Designing a nanobody against a bacterial DUF4258 protein

The target was a bacterial protein containing a DUF4258 domain, and the binder was a nanobody.

Target sequence: MSNAAKKLSKQVLRSSGRTAANNLAEQLFMKQVKSNPLSGAKHLKNIIMNDSRWLASKGWIKMEQTKILKNGSKVVIHFVYNTITRKTADFKFK

Starting nanobody: QVQLQESGGGLEQPGGSLRLSCATSGVISNPFNMGWYRQAPGKQRELVATFTINGIKGYADFVEGRFTISRDNAKNTVYLQMNGLRPEDTAVYYCHALYITDSNGRFRQYWGQGTQVTVSS

Here is the predicted structure of the unmutated complex.
Amino acid sequence: MSNAAKKLSKQVLRSSGRTAANNLAEQLFMKQVKSNPLSGAKHLKNIIMNDSRWLASKGWIKMEQTKILKNGSKVVIHFVYNTITRKTADFKFK
Amino acid sequence: QVQLQESGGGLEQPGGSLRLSCATSGVISNPFNMGWYRQAPGKQRELVATFTINGIKGYADFVEGRFTISRDNAKNTVYLQMNGLRPEDTAVYYCHALYITDSNGRFRQYWGQGTQVTVSS
Repeated sequence: MSNAAKKLSKQVLRSSGRTAANNLAEQLFMKQVKSNPLSGAKHLKNIIMNDSRWLASKGWIKMEQTKILKNGSKVVIHFVYNTITRKTADFKFK
Repeated sequence: QVQLQESGGGLEQPGGSLRLSCATSGVISNPFNMGWYRQAPGKQRELVATFTINGIKGYADFVEGRFTISRDNAKNTVYLQMNGLRPEDTAVYYCHALYITDSNGRFRQYWGQGTQVTVSS
């Protein structure tokens, strides 16, 4: 495997919806988001909440935090927020 | 710009009542969420009651039906009616509001400075 192919394989294993950070910048951003998830978050109101753990009828909404890194790349984290209990869960990189 | 001002705290006896008010200035839109948190010395701030944009109310388990959250939209004011007060309710009570305040649909959080509730025994 070439170095590029090994790097690509690693990225595929950590694809959209992953919980593991690929690098230090992602690790720090996830920590920041988990410590203060709502400030600057965007409500993804067009998402259909079909997961039985996160039903809209139970107060759950889908949320997004975005950070533009110094190199211009974008890190996106999705999570769910319960508008009634104020709990957050299911933090994943996208 | 957005400011939350709590009032109505004070000293009360066990079994007594207080009504807390949270007046909002600097924003005309309805909040996405408003609520009351409390913090006793040496403890973490905890949710007491919440009011959603859809009009749904939520309460922490320890409230046990004793507190009622309400809103007067004309006055941009949220209330917490506290009945059956207990010594363990002694804390600083903070108003919290969550607004969507920019064109990107991003949330902003606002906190008041708090009002002291003391329940002696």

Residues are numbered sequentially along each chain, without an antibody numbering scheme. All structures and binding outcomes here were computed, and none was measured.

The site combined target strands and loops. On one side, the nanobody's CDR3 lay against target Leu38 to His43. On the other, CDR1 and CDR2 met target Tyr81, Thr83 and Ile84, while framework and CDR residues surrounded target Arg86. Every replacement below was made in the nanobody, and the starting design was the first lead.

1. The first mutant combined Asn33→Thr and Gly105→Val. Asn33, in CDR1, hydrogen-bonded to target Tyr81 and the Thr83 backbone, while Gly105, in CDR3, grazed target Ala41 to His43. It underperformed badly in silico, with no reliable binding arrangement. The shorter threonine may have failed to reach asparagine's partners.

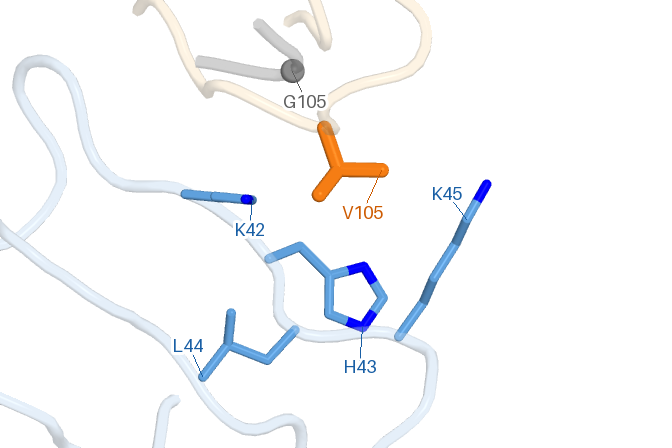
Gly105→Val near target Lys42, His43 and Lys45, with the old side chain gray, the new one orange and the target blue. Throughout, dashed lines are the polar contacts of just the one model drawn; the text goes by what most predictions agree on, which may be fewer bonds.

2. Next came Lys57→Gln, Arg106→Ser and Gln109→Glu. Lys57, in CDR2, brushed target Ile84. In CDR3, Arg106 hydrogen-bonded to the target's Gly40 backbone, and Gln109 to its Asn36 and Ser39. The mutant fell far below the current lead, and without a dependable model of the complex the cause stayed unclear.

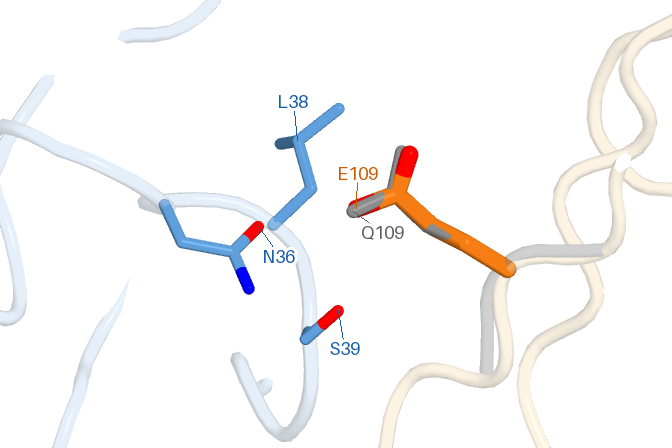
Gln109→Glu, overlaid on the lead's pose, with target Asn36, Leu38 and Ser39.

3. Asn33→Gly, Gly35→Val, Lys57→Arg and Gln109→Asn altered both hydrogen-bonding amides and residues lightly touching target Arg86 (Gly35) and Ile84 (Lys57). This set underperformed heavily and could not be placed with confidence. Glycine cannot make Asn33's side-chain bonds, which plausibly contributed.

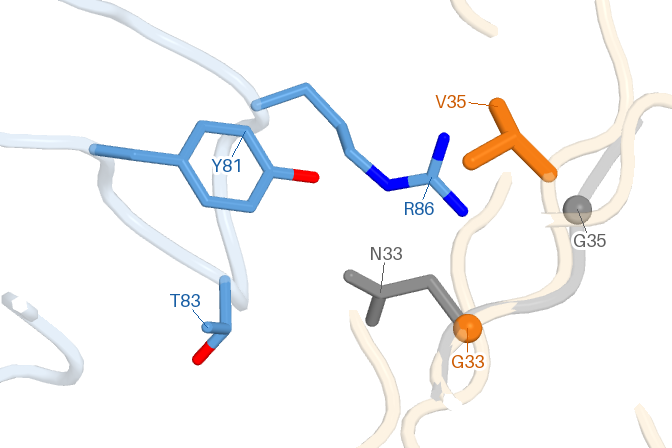
Asn33→Gly and Gly35→Val, overlaid on the lead's pose, with target Tyr81, Thr83 and Arg86.

4. Asn33→Leu, Arg106→Tyr and Gln109→Met came with Met34→Asp, where the backbone bonded to target Arg86. The mutant underperformed, again without a trustworthy placement. Exchanging hydrogen-bonding amides for hydrocarbon-rich side chains may have left polar target groups unpaired.

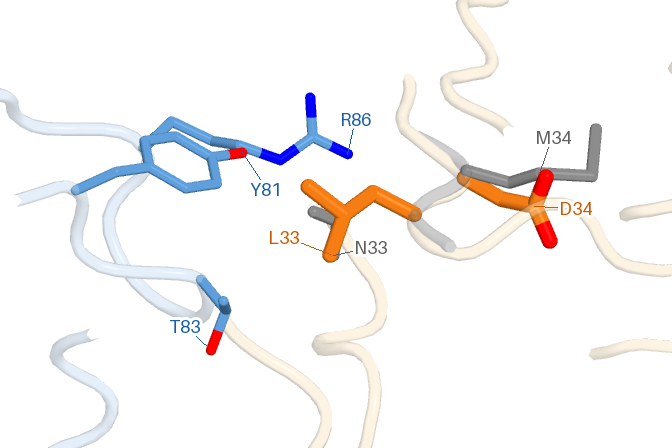
Asn33→Leu and Met34→Asp, overlaid on the lead's pose, with target Tyr81, Thr83 and Arg86.

5. Thr52→Asn changed a CDR2 residue resting on target Thr83, and Asn104→Thr a CDR3 residue skimming target Lys42. The pair outperformed in silico and became the current lead. Asn52 kept its packing and added a hydrogen bond to Thr83, probably helped by its longer reach, while Thr104 stayed peripheral. Nanobody Thr50 shifted its packing from Ile84 to Arg86, and Met34 lost its backbone bond.

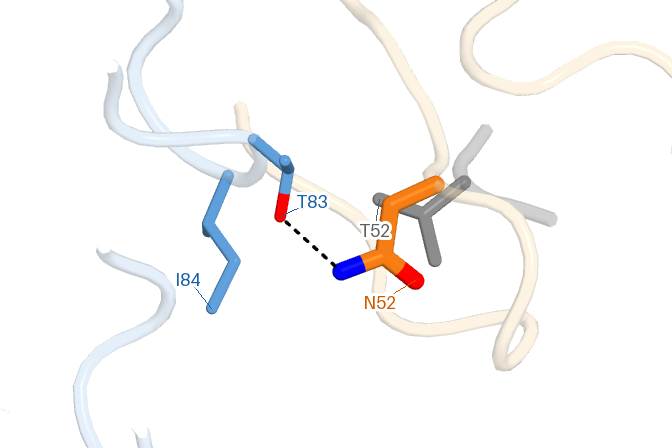
Thr52→Asn beside target Thr83 and Ile84.

6. This mutant carried Thr50→Pro, Asn52→Glu, Leu98→Phe and Gly105→His. Thr50 and Asn52 bonded to target Arg86 and Thr83 respectively, Leu98 packed against target Leu38 and Tyr81, and Gly105 made only glancing contact. It underperformed severely, yielding no credible complex. Proline may have distorted the nanobody's strand, or phenylalanine crowded the interface.

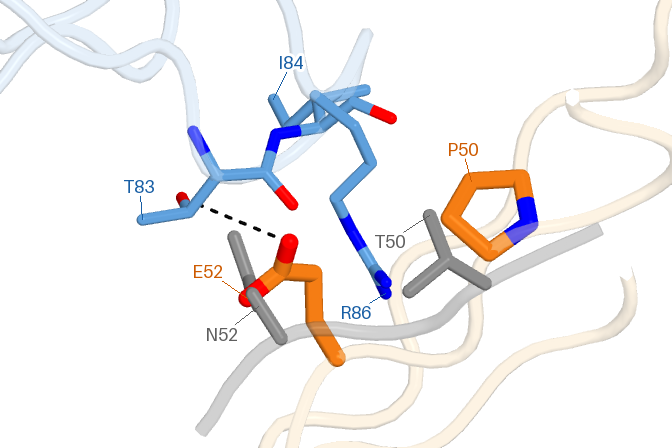
Asn52→Glu and Thr50→Pro, overlaid on the lead's pose, with target Thr83, Ile84 and Arg86.

7. Ile56→Asp replaced a CDR2 residue lying on target Ile84, and Gln109→Glu one that bonded to target Asn36 and leaned on Leu38. The mutant outperformed the current lead and succeeded it. Asp56 still touched Ile84, while Glu109 gave up the Asn36 bond and packed against Leu38 and Ser39. Added negative charge may have suited this lysine- and arginine-rich target. Glu109 alone was therefore unlikely to explain mutant 2.

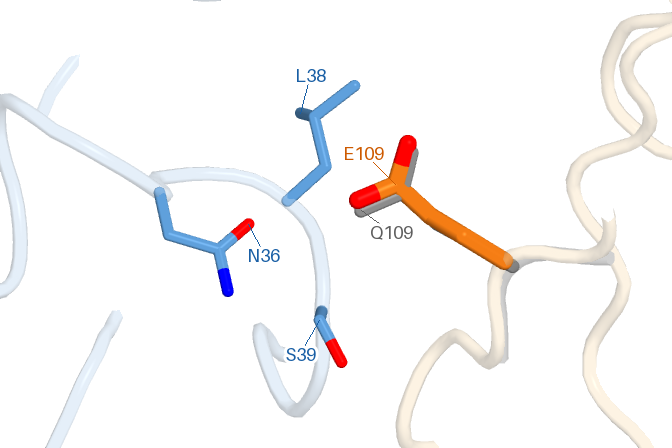
Gln109→Glu beside target Asn36, Leu38 and Ser39.

8. Asn33→Val, at the residue bridging target Tyr81 and Thr83, joined Ile100→Leu and Ser103→Arg, CDR3 positions without steady contact. The result underperformed. Val33 packed against Thr83 and Arg86 but lost both hydrogen bonds, the likeliest cost. Leu100 only grazed target His43, and Arg103 found no lasting partner.

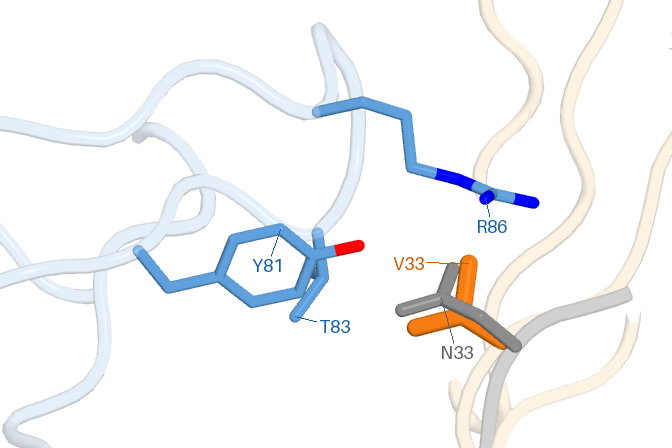
Asn33→Val among target Tyr81, Thr83 and Arg86.

9. Asn33→Val was then paired with Arg106→Ile, at the residue bonded to the target's Gly40 backbone. This mutant also underperformed in silico. Ile106 kept only the packing on Gly40, and Val33 again lacked hydrogen bonds. As in mutant 8, a new backbone bond between nanobody Gly105 and target His43 did not compensate, and the shared valine was the natural suspect.

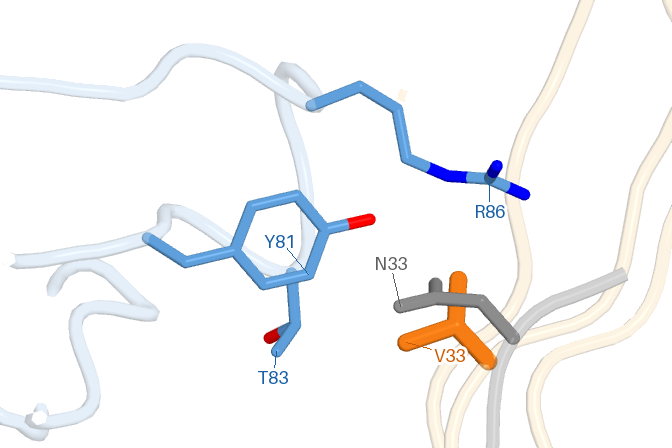
Asn33→Val with target Tyr81, Thr83 and Arg86.

10. Arg106→Ile returned with Met34→Ala and Gly105→Leu. Arg106 still bonded to target Gly40, Met34 had no steady contact, and Gly105 skirted the target strand. The combination outperformed and was carried forward. Leu105 made a backbone hydrogen bond with target His43 and packed on Lys45, while Ile106 lay on Gly40 and Lys42. Nanobody Ile100 now reached His43, and Ala34 brushed Arg86. Aliphatic side chains probably suited the lysines' hydrocarbon stems as the backbones paired more closely.

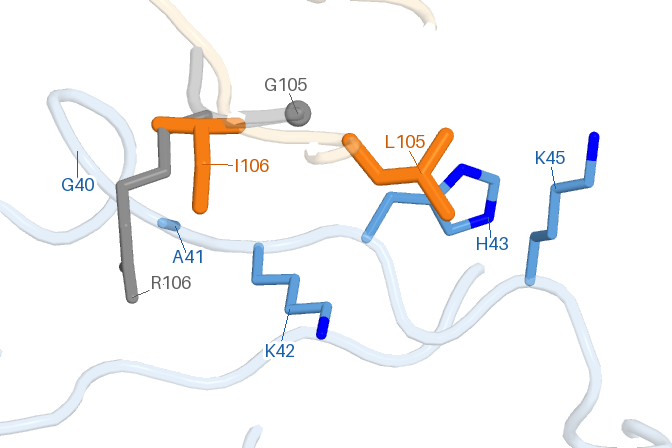
Arg106→Ile and Gly105→Leu along target Gly40 to His43 and Lys45.

11. Asn54→Lys, Tyr99→Phe and Thr101→Asp, all without steady target contact, accompanied Phe107→Ala. Phe107 paired its backbone with target Gly40 and Ala41 and packed against Ala41, His43, Ile61 and Met63. The mutant outperformed the current lead and took its place. Ala107 kept the backbone bonds but lost that packing, the other new residues stayed clear of the target, and nanobody Phe32 gained contact with Thr83. These contacts did not explain the gain, but the ring was evidently dispensable here.

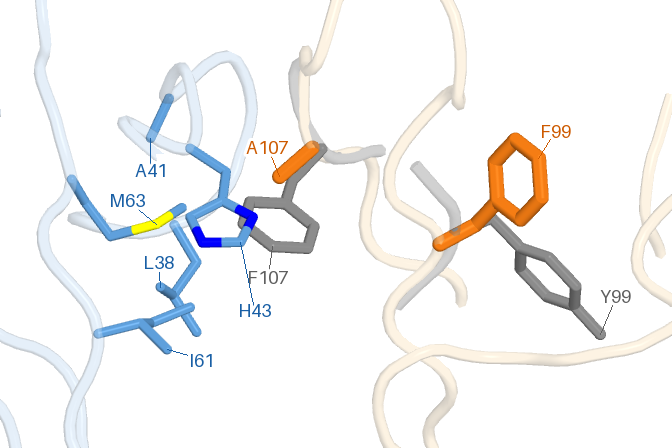
Phe107→Ala and Tyr99→Phe with target Leu38, Ala41, His43, Ile61 and Met63.

12. Leu98→Val, Ile100→Leu and Glu109→Lys all fell in CDR3. Leu98 touched target Leu38 and Tyr81, Ile100 touched His43, and Glu109 by now formed a salt bridge with Arg86. The mutant underperformed by a wide margin, and its placement was unreliable. Lysine would be expected to repel Arg86, and valine may have left a gap.

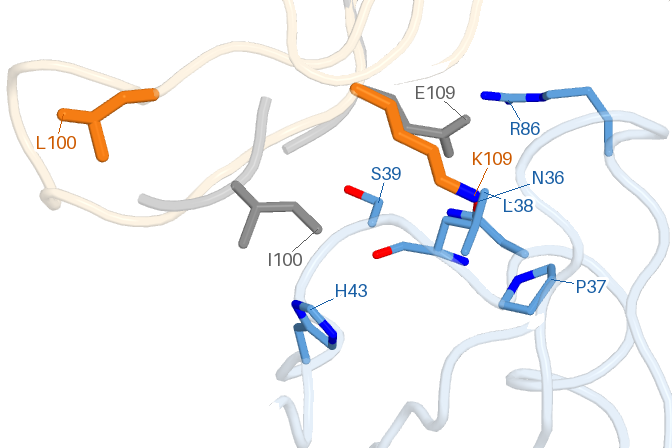
Ile100→Leu and Glu109→Lys, overlaid on the lead's pose, with target Leu38, His43 and Arg86.

13. In CDR2, Thr50→Ser, Asn52→Asp and Asp56→Trp changed residues contacting target Arg86, Thr83 and Ile84 respectively. Together they underperformed. Ser50 left Arg86 and bonded to the Ile84 backbone, Asp52 preserved the Thr83 bond, and Trp56 packed on target Ser57 and Ile84. Nanobody Ala34 even gained a backbone bond to Arg86, so the contacts offered no clear reason.

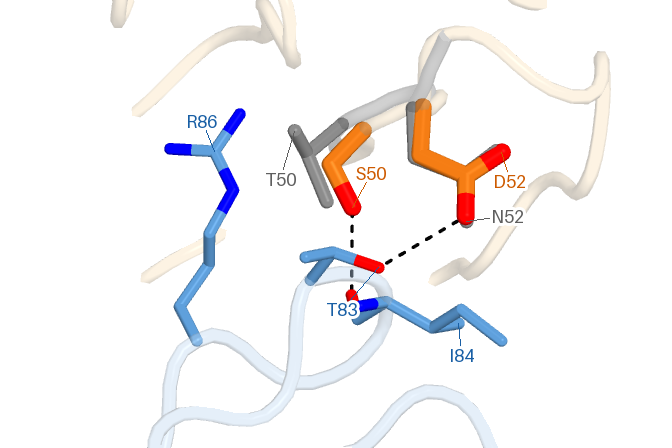
Thr50→Ser and Asn52→Asp beside target Thr83, Ile84 and Arg86.

14. Asn33→Tyr, Lys57→Phe, His96→Trp and Glu109→Ser were tried together. Asn33 bonded to target Tyr81 and Thr83, Lys57 brushed Ile84, and His96 and Glu109 both engaged Arg86. The mutant underperformed sharply, with no convincing complex. Large rings probably crowded this polar cluster, and serine could not supply the salt bridge.

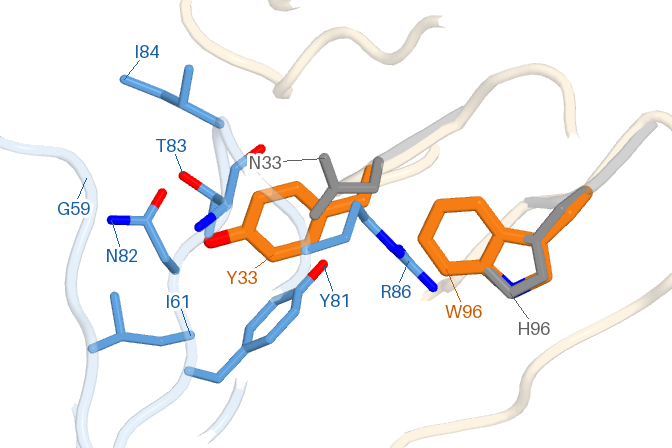
Asn33→Tyr and His96→Trp, overlaid on the lead's pose, with target Tyr81, Thr83 and Arg86.

15. Asn33→Leu, Asp56→Leu and Ile100→Glu replaced residues meeting target Tyr81 and Thr83, Ile84, and His43 respectively. This mutant greatly underperformed in silico. Glu100 gained a hydrogen bond to His43 and a salt bridge to target Lys45, and Leu56 stayed on Ile84. Leu33, however, made no hydrogen bonds, nanobody Leu98 left Tyr81, and Ala107 lost its bond to target Gly40. New peripheral bonds apparently could not offset a loosened center.

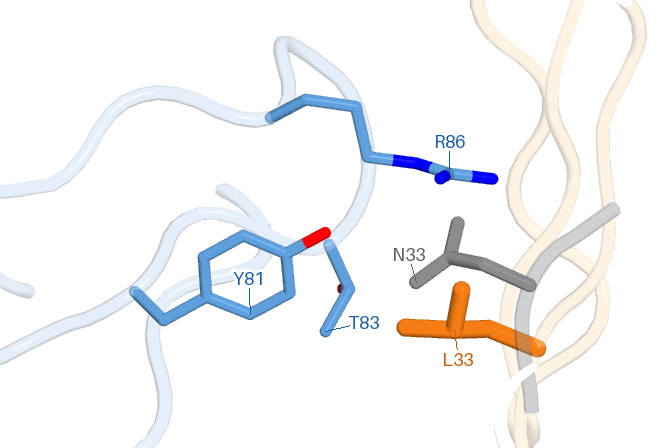
Asn33→Leu among target Tyr81, Thr83 and Arg86.

16. Gly58→Leu and Thr104→Trp enlarged residues that skimmed target Ile84 and Lys42 respectively. The pair fell far short of the current lead, giving no reliable arrangement. Either position may have lacked room for the bulk.

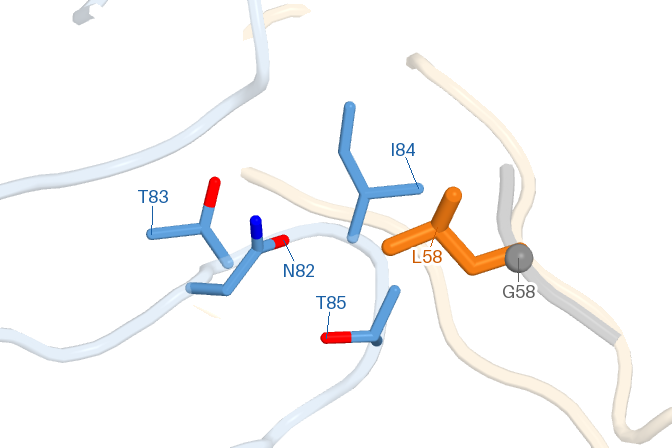
Gly58→Leu, overlaid on the lead's pose, with target Asn82 to Thr85.

The best design was mutant 11, which accumulated the replacements of mutants 5, 7, 10 and 11. It far outperformed the starting nanobody in silico, with a confidently predicted interface.

Final nanobody: QVQLQESGGGLEQPGGSLRLSCATSGVISNPFNAGWYRQAPGKQRELVATFNIKGDKGYADFVEGRFTISRDNAKNTVYLQMNGLRPEDTAVYYCHALFIDDSTLIAREYWGQGTQVTVSS

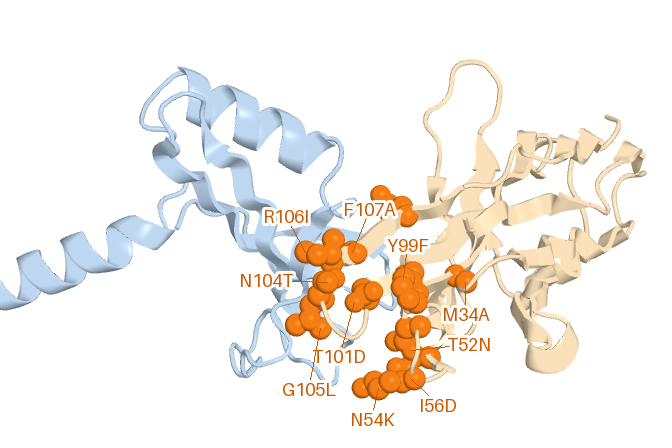
The final complex, with the target pale blue, the nanobody pale orange and side chains differing from the start as orange spheres.

Because replacements always came in groups, preferences at single positions remain inferences. The predictions favored a polar center, with nanobody Asn33 bonding to target Tyr81 and Thr83, and Asn52 to Thr83. Every mutant that replaced Asn33 underperformed. Target Arg86 was best met by hydrogen bonds from nanobody Tyr37 and His96, an acid at 109, and packing from Leu47 and Thr50.

Along target Gly40 to His43, the predictions favored backbone pairing through nanobody positions 105 and 107, with aliphatic side chains at 100, 105 and 106, and alanine sufficing at 107. Nanobody Leu98 covered target Leu38 and Tyr81, Phe32 covered His43, Ile61 and Thr83, and Asp56 rested on Ile84. The predictions disfavored combinations that stripped the amide from 33, put proline at 50 or positive charge at 109, or added bulk at 58, 96 or 104.